The binder covers a patch of the NinG protein made of one helix and a neighboring cysteine-rich loop. The helix presents charged side chains near one end, followed by a run of small and hydrophobic residues. The binder, a 63-residue minibinder, meets this surface with its second and third helices and the loop between them.

The target sequence is: MTRQPKPKRCKVCKAEFIPVRPMQKACSVDCAKAMAVSERGKREAKEAAKDRAETRKRKEANKTLPQLHKEAQIEFNKFIRNRDKDKPCICCGRPLNPSEVGGGFDCGHYRSVGSAPHLRYTESNAHGQTKHCNRYGAGRAVDYRIGLVARIGLEAVGSLEANNTVRKWTRDEVRAIRDEYRARNRHMKDQT

The starting binder is: MEHRALFEELSRRAGLTEEEKAAFLEAFRRLSSGGADPDRPVTEEEFTRIFEFFIALYRLRHR

Computed backbone of the complex, before any changes:
């Protein structure tokens, strides 16, 4: 008289059953079929995820310098807006209204990206600014400079004005900047 | 206000009206409010530069 094998729990329906084979995982043909369908779905999902990851990797490797600058500038400007959300506008001193979707205000640059591309990721060159002051800055840099001296000090402003470093950005540098600000932006969200 | 004596002297030298004094004090308070770094107070030189720039610009726009 042989002893019955130890009961197992079906992988599909969770019912107890007595296996007829050592490695039997399903209690019936119907549950075995359901398990096979489930395992095929898991394999297909895994392969699809691998294909998506390879596609993202190739797209990332092939990004052009302009594309990388766009991504890095978005992350940098987001960092500045979050840093300055509780500060007044650098130009006029009015509140920035940070509660609106999209921030409600701009990251304004003291020296523009066009005229000073070497300073486009320089934190002291960028401050929270109302959309009005950014769009209609008829006073040019004068109002900005007054606020800037009050905020960062005369020596720091002088250093920005005197910095005429000739710089050619590389893709690796801009990618690193993007990734740095992306990580810092995640950190700032956790602290608010 | 920090720099009160300096402000009074600068105001006297520039011949500020009461309106001009009030405009500067309001602007300076606004631009300095929310200043997040207590370890970076405005120096006397910086205050003087802010004063000079503001008053020159104010007078240009209102005269």
């Amino acid at each position: 008289m042989t002893r019955q094998p130890k009961p197992k729990r079906c992988k599909v329906c969770k019912a107890e059953f007595i296996p007829v084979r050592p490695m039997q995982k399903a209690c019936s043909v119907d549950c075995a079929k359901a398990m096979a369908v489930s395992e095929r779905g898991k394999r297909e999902a895994k392969e699809a995820a691998k294909d998506r990851a390879e596609t993202r990797k190739r797209k990332e490797a092939n990004k052009t310098l302009p594309q990388l600058h766009k991504e890095a500038q978005i992350e940098f400007n987001k960092f500045i807006r979050n840093r300055d959300k509780d500060k007044p506008c650098i130009c006029c001193g009015r509140p920035l209204n940070p509660s609106e979707v999209g921030g409600g205000f701009d990251c304004g640059h003291y020296r523009s990206v066009g005229s000073a591309p070497h300073l486009r990721y320089t934190e002291s060159n960028a401050h929270g600014q109302t959309k009005h002051c950014n769009r209609y800055g008829a006073g040019r840099a004068v109002d900005y400079r007054i606020g800037l001296v009050a905020r960062i000090g005369l020596e720091a402003v002088g250093s920005l004005e005197a910095n005429n470093t000739v710089r050619k950005w590389t893709r690796d540098e801009v990618r690193a900047i993007r990734d740095e600000y992306r990580a810092r932006n995640r950190h700032m969200k956790d602290q608010t | 206000m920090e720099h009160r004596a300096l402000f009074e002297e600068l105001s006297r030298r520039a011949g500020l009206t009461e309106e001009e004094k009030a405009a500067f004090l309001e602007a300076f308070r606004r631009l300095s409010s929310g200043g997040a770094d207590p370890d970076r107070p405005v120096t006397e030189e910086e205050f003087t530069r802010i004063f000079e720039f503001f008053i020159a610009l104010y007078r240009l726009r209102h005269r």

All structures and outcomes here are computed rather than measured, and each change in binding reflects how a prediction rates that variant's interface.

At the start, binder helix 3 lies along the target helix from V142 to L154, while helix 2 reaches toward the target loop around G93. Each mutant is built on the best design so far, the incumbent, and compared with it.

## F53E

What happens when F53E puts a glutamate in place of a phenylalanine in helix 3? Predicted affinity rises sharply, and the mutant becomes the incumbent.

F53 rests against target R145 and I146. Glutamate keeps the I146 contact and forms a salt bridge with R145. Elsewhere, binder L57 gains contact with target D143, and binder R49 ends up near the similarly charged R145. An acid suits a site beside an arginine, though the gain could come from removing the bulky ring as well as from pairing the charges.

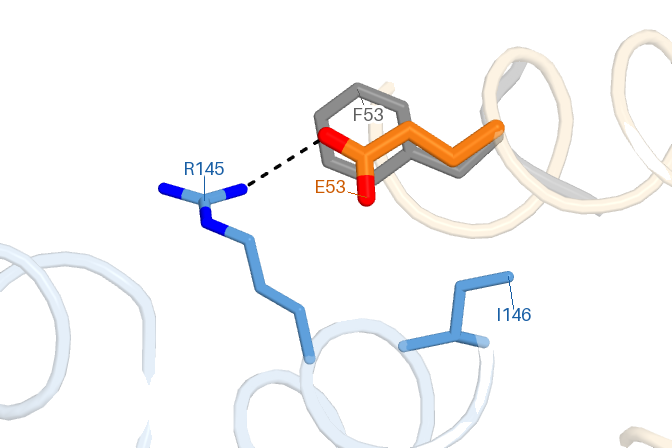
F53E is shown with the old side chain in gray, the new one in orange, and target R145 and I146 in blue. Dashes in these pictures mark polar contacts in a single prediction; the text goes by what most predictions agree on, which may be fewer bonds.

## F54W

Does a larger aromatic ring one position along, F54W, make a difference? The modelled interface holds about level, so the incumbent stays.

F54 only grazes target I146, whereas the broader tryptophan settles against it. The added contact brings no clear benefit, which suggests that this part of helix 3 is peripheral to the interface.

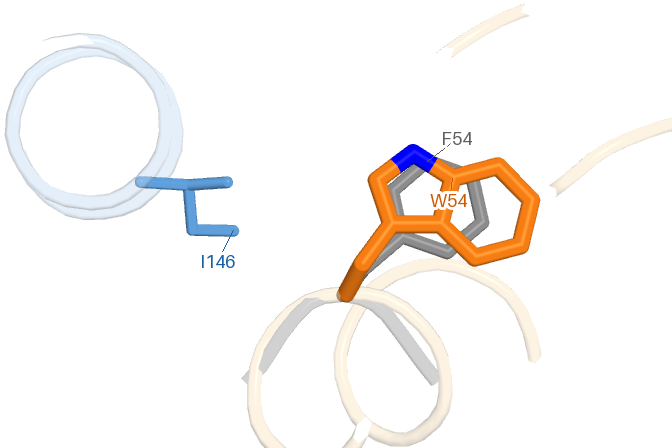
F54W is shown beside target I146.

## L57Y

How does the binder fare with L57Y, farther down helix 3? The modelled interface deteriorates badly, and leucine is kept.

L57 sits against target V142 and D143. With tyrosine there, the binder cannot be placed reliably on the target, so there are no new contacts to interpret. One possibility is that the long, rigid ring does not fit where leucine does.

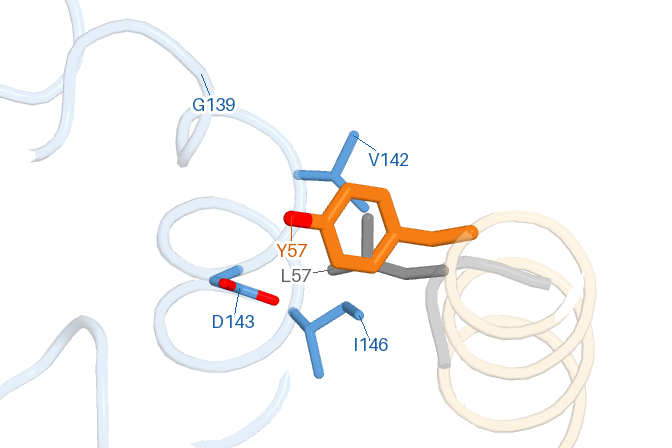
L57Y appears with target G139, V142, D143 and I146.

## A27K

What does A27K, a long basic side chain in helix 2, do? Predicted affinity rises, and the substitution is carried forward.

Alanine makes no consistent contact with the target. Lysine reaches across to donate a hydrogen bond to the backbone of target C91 and form a salt bridge with target D143, although binder L57 loses its own contact with D143. The benefit probably comes from engaging both the loop and the helix of the target from a previously idle position.

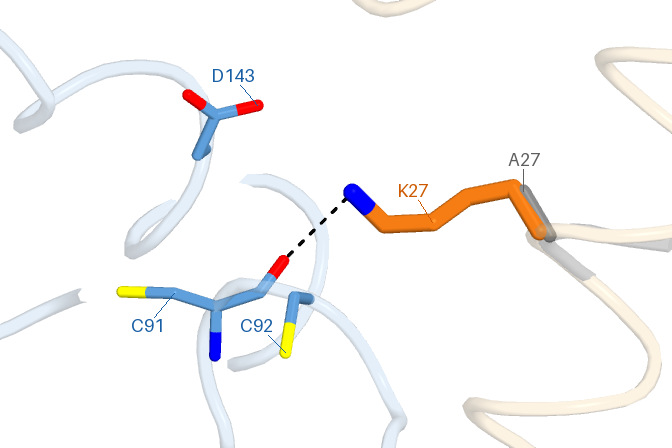
A27K is shown with target C91, C92 and D143.

## I50S

What follows when I50S places a small polar residue in helix 3? Predicted affinity falls steeply, and the incumbent keeps its isoleucine.

I50 nestles against target V149 and A150, in the hydrophobic part of the helix. The mutant yields no trustworthy bound arrangement. Serine would cover much less of this surface and bring a hydroxyl into nonpolar surroundings, a likely reason for the loss.

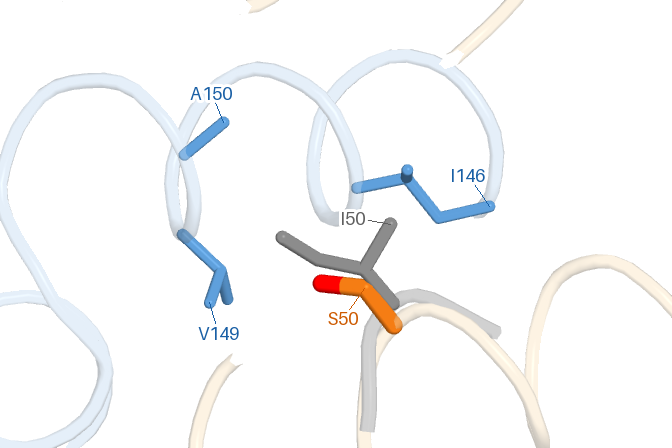
I50S is drawn alongside target I146, V149 and A150.

## R40E

How does a charge reversal in the binder's loop, R40E, play out? The modelled interface deteriorates severely, so R40 remains.

The arginine lies against target I152 and has no salt bridge across the interface. With glutamate, the binder's position on the target becomes uncertain. A shorter, acidic side chain may be a poor partner for isoleucine, but the known contact does not explain so large an effect.

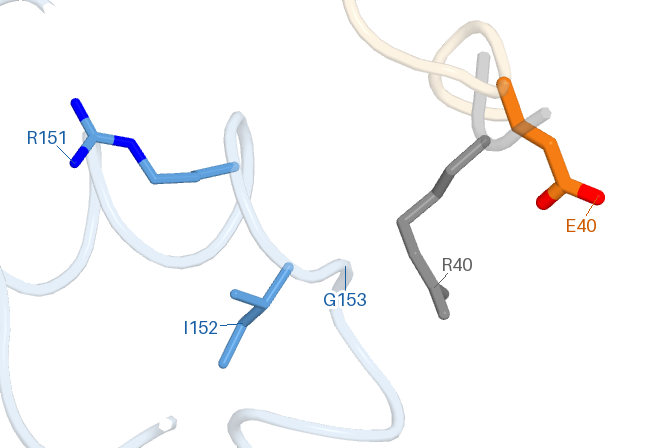
R40E is laid onto the earlier design's pose, with target R151, I152 and G153.

## L31F and I50M

What comes of pairing L31F in helix 2 with I50M in helix 3? Predicted affinity falls a long way, and neither substitution is kept.

L31 touches target G147, and phenylalanine extends that reach to target I90 and G93. Methionine retains the contacts of I50 with target V149 and A150 and adds I146. Binder R30 also gains a hydrogen bond to the backbone of target C92. Touching more of the target evidently need not mean fitting it better. The ring may crowd the loop, or flexible methionine may sit less snugly than isoleucine, but this mutant cannot separate the two.

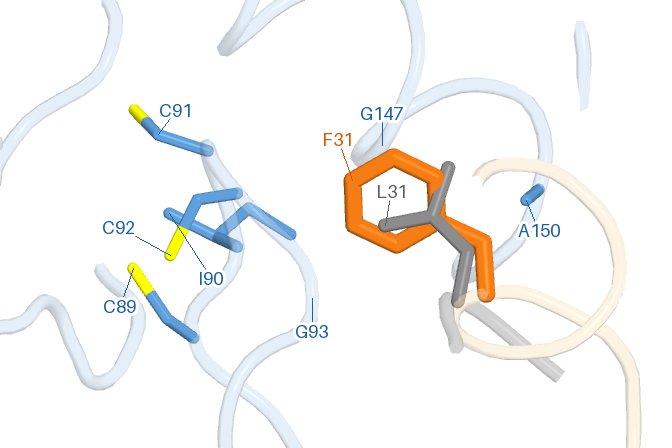
L31F is shown among target residues C89 to G93, G147 and A150.

## L31F and E53A

And if L31F comes with E53A in helix 3 instead? The modelled interface deteriorates, leaving the incumbent in place.

F31 now touches target I90, G93 and A150 as well as G147, and binder R30 again bonds to the backbone of target C92. Alanine at 53 keeps contact with target I146 but gives up the salt bridge to R145. Both mutants containing F31 lose ground, which casts suspicion on the ring, although it is never tested alone.

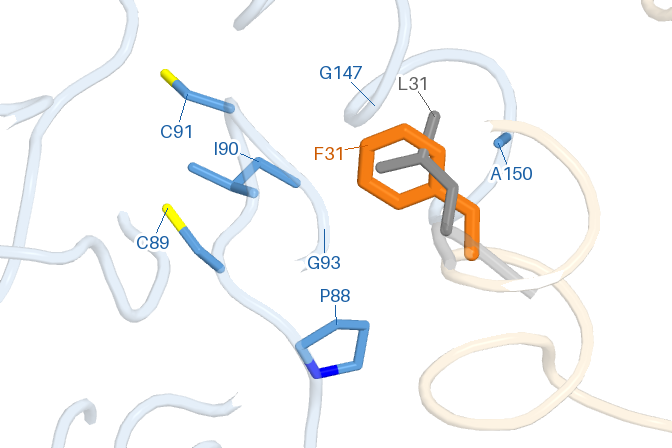
L31F appears with nearby target residues including I90, G93, G147 and A150.

## R30Q

What is the effect of removing a positive charge from helix 2 with R30Q? Predicted affinity falls, and the arginine stays.

R30 leans on target G93, close to the positive charge of target R94. Glutamine preserves the G93 contact and removes that apparent repulsion, but binder K27 loses its salt bridge to target D143. This indirect loss may outweigh any local relief, a reason to look beyond the substituted residue.

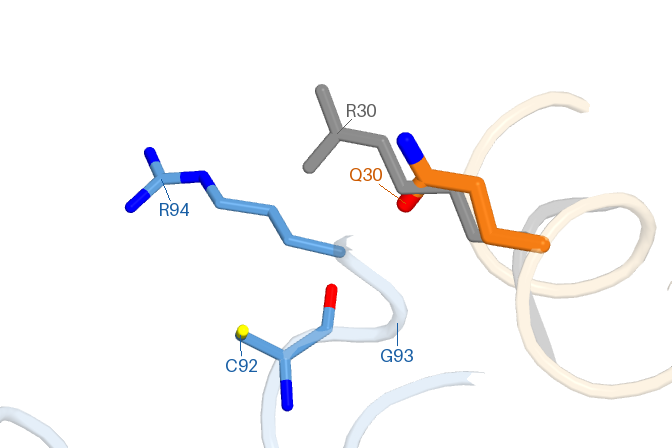
R30Q is shown next to target C92, G93 and R94.

## E46N

How does E46N, near the start of helix 3, compare with the incumbent? The modelled interface deteriorates, and the substitution is dropped.

E46 touches target V149, G153 and L154 and hydrogen-bonds to the L154 backbone. The shorter, neutral asparagine keeps that bond and the contacts with V149 and G153, but no longer packs against L154. Binder R30 meanwhile gains contact with target R94. Either the reduced packing or the missing negative charge could be responsible.

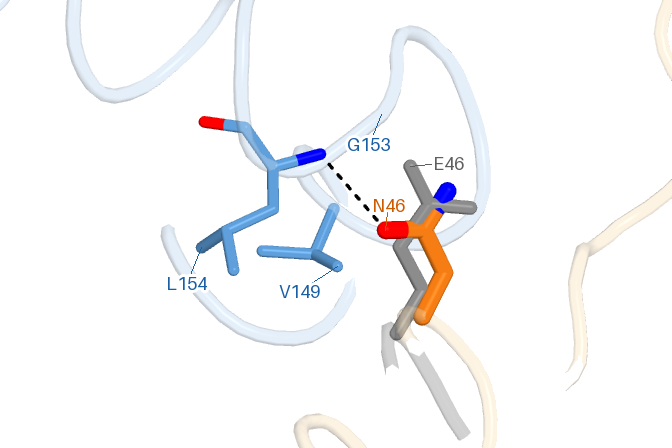
E46N is drawn with target V149, G153 and L154.

## E46D and R49A

What happens when E46D and R49A shorten two side chains a turn apart in helix 3? Predicted affinity rises, and this double mutant takes over as the incumbent.

Aspartate makes the same contacts as asparagine did, including the bond to the target L154 backbone, while retaining a negative charge. Alanine at 49 still touches target L154 and removes the positive charge that sat near target R145. Binder L31 also picks up target A150. Relief of repulsion is a plausible explanation, but the credit belongs to the pair.

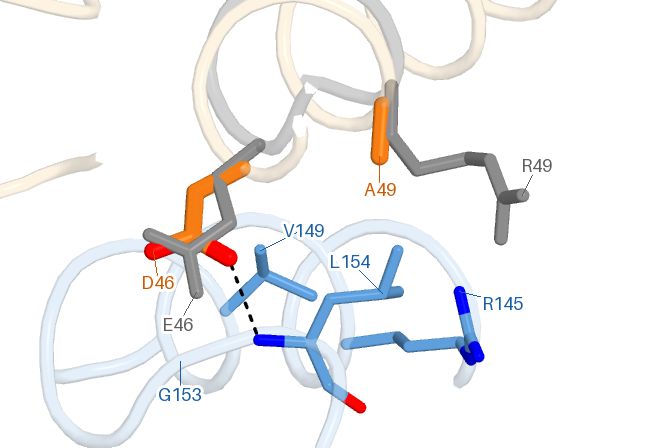
E46D and R49A are shown with target R145, V149, G153 and L154.

## E53A

What does E53A do by itself in this new background? Predicted affinity is essentially unchanged, and the incumbent keeps E53.

Alanine holds on to target I146 but loses both the packing and the salt bridge with R145, and binder L31 slips away from target A150. The salt bridge therefore looks dispensable, at least once binder R49 is gone. The earlier gain from F53E may owe much to the removal of phenylalanine.

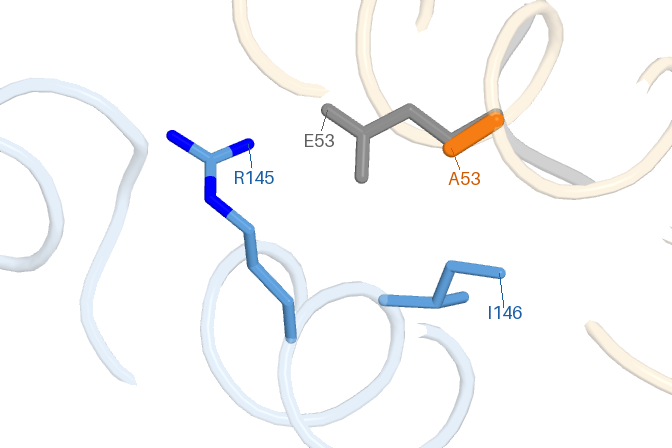
E53A appears beside target R145 and I146.

## L57I

Does moving a side-chain branch with L57I matter in helix 3? The modelled interface stays much the same, and L57 is retained.

Leucine and isoleucine both rest on target V142. Set beside the tyrosine result, this suggests that the site accepts a medium-sized aliphatic residue without being particular about its branching.

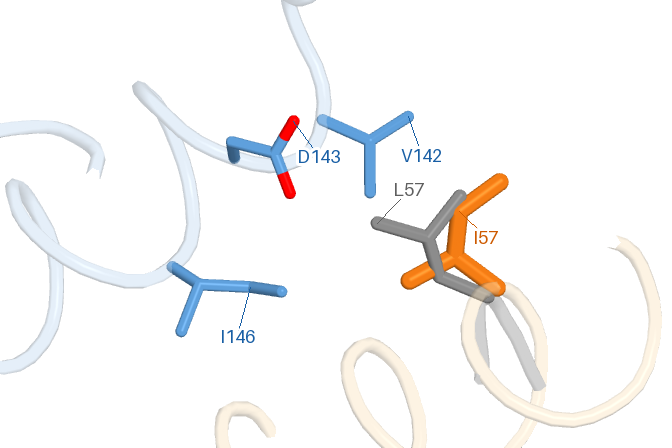
L57I is shown with target V142, D143 and I146.

## D46V

How does a hydrophobic substitution early in helix 3, D46V, turn out? Predicted affinity falls sharply, so aspartate stays.

Valine touches target V149 and L154, but loses the G153 contact, and its side chain cannot hydrogen-bond to the L154 backbone. Glutamate, asparagine and aspartate all make that bond, so it appears to matter more than hydrophobic contact here. Since asparagine also loses ground, an acid may be the best partner for this stretch of backbone.

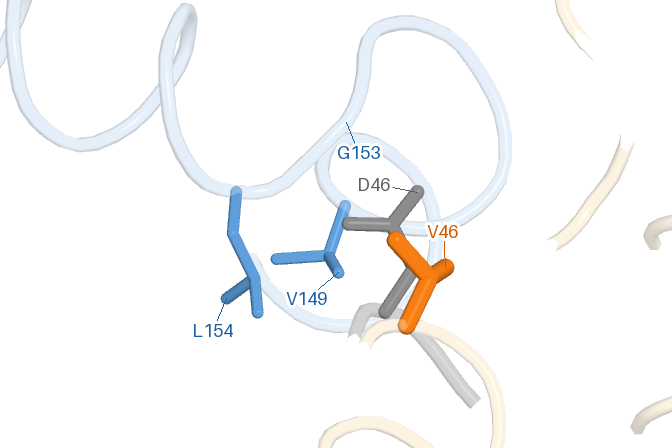
D46V is drawn beside target V149, G153 and L154.

## A49S

What changes when A49S adds a hydroxyl to helix 3? Predicted affinity barely moves, and the incumbent stands.

Serine touches target L154 just as alanine does. Farther along, binder R61 gains a hydrogen bond to the backbone of target G139, with no evident benefit. Either small, uncharged residue seems to serve at position 49.

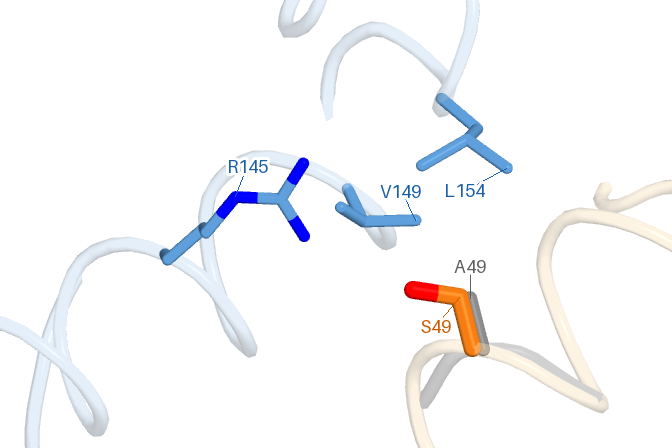
A49S appears with target R145, V149 and L154.

## R40V and E53Y

What results from combining R40V in the loop with E53Y in helix 3? The modelled interface deteriorates, and both substitutions are set aside.

Valine preserves the contact of R40 with target I152. Tyrosine lies against target R145 and I146, replacing the salt bridge to R145 with a hydrogen bond, while binder L31 loses target A150. The result fits the idea that an aromatic ring is unwelcome at 53, but the loss of R40 could equally account for it.

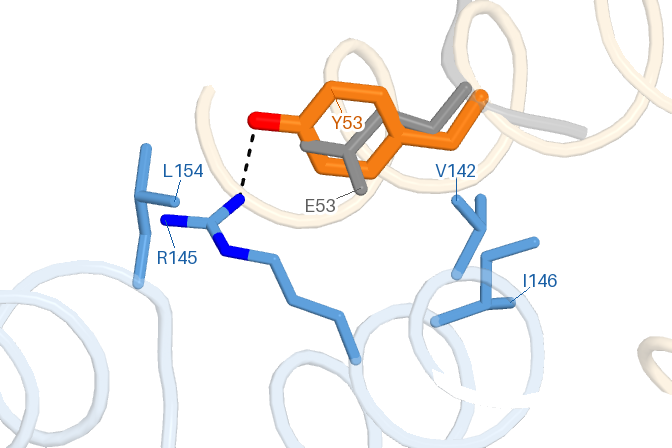
E53Y is shown with target V142, R145, I146 and L154.

## The design and its interface

The best design overall carries A27K, E46D, R49A and F53E. Its interface is predicted with confidence, and its predicted affinity is far above that of the starting binder.

Its sequence is: MEHRALFEELSRRAGLTEEEKAAFLEKFRRLSSGGADPDRPVTEEDFTAIFEEFIALYRLRHR

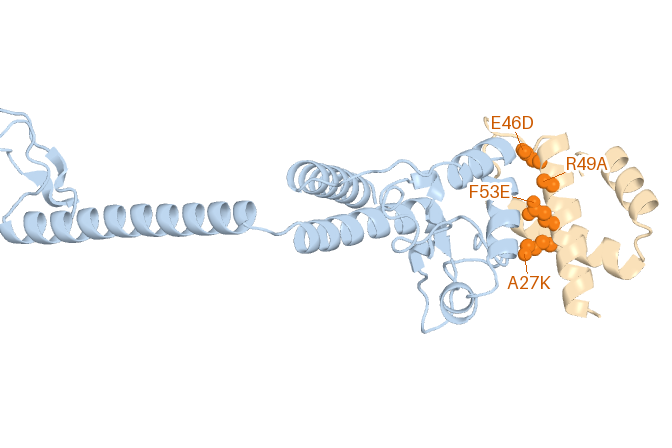
The whole final complex shows the target in pale blue and the binder in pale orange, with the side chains changed by A27K, E46D, R49A and F53E as orange spheres.

Along binder helix 3, the predictions favor aliphatic packing with well-placed polar groups. Isoleucine at 50 covers target V149 and A150, and leucine or isoleucine at 57 covers target V142. Position 46 does best with an acid that hydrogen-bonds to the target L154 backbone, accompanied by a small neutral residue at 49. At 53, beside target R145 and I146, glutamate and alanine serve about equally in the final background.

Elsewhere, the predictions favor lysine at 27, linking the target C91 backbone with D143, and arginine at both 30 and 40. The best design also retains L31 against target G147 and A150, and the salt bridge from R61 to target D143, though neither position is varied alone.

The choices to avoid, as modelled, are phenylalanine at 53, tyrosine at 57, serine at 50, valine or asparagine at 46, glutamate at 40 and glutamine at 30. L31F, I50M, R40V and E53Y are suspect only as members of losing pairs. Across this surface, the predictions favor a good match of size and polarity over extra contacts from bulkier side chains.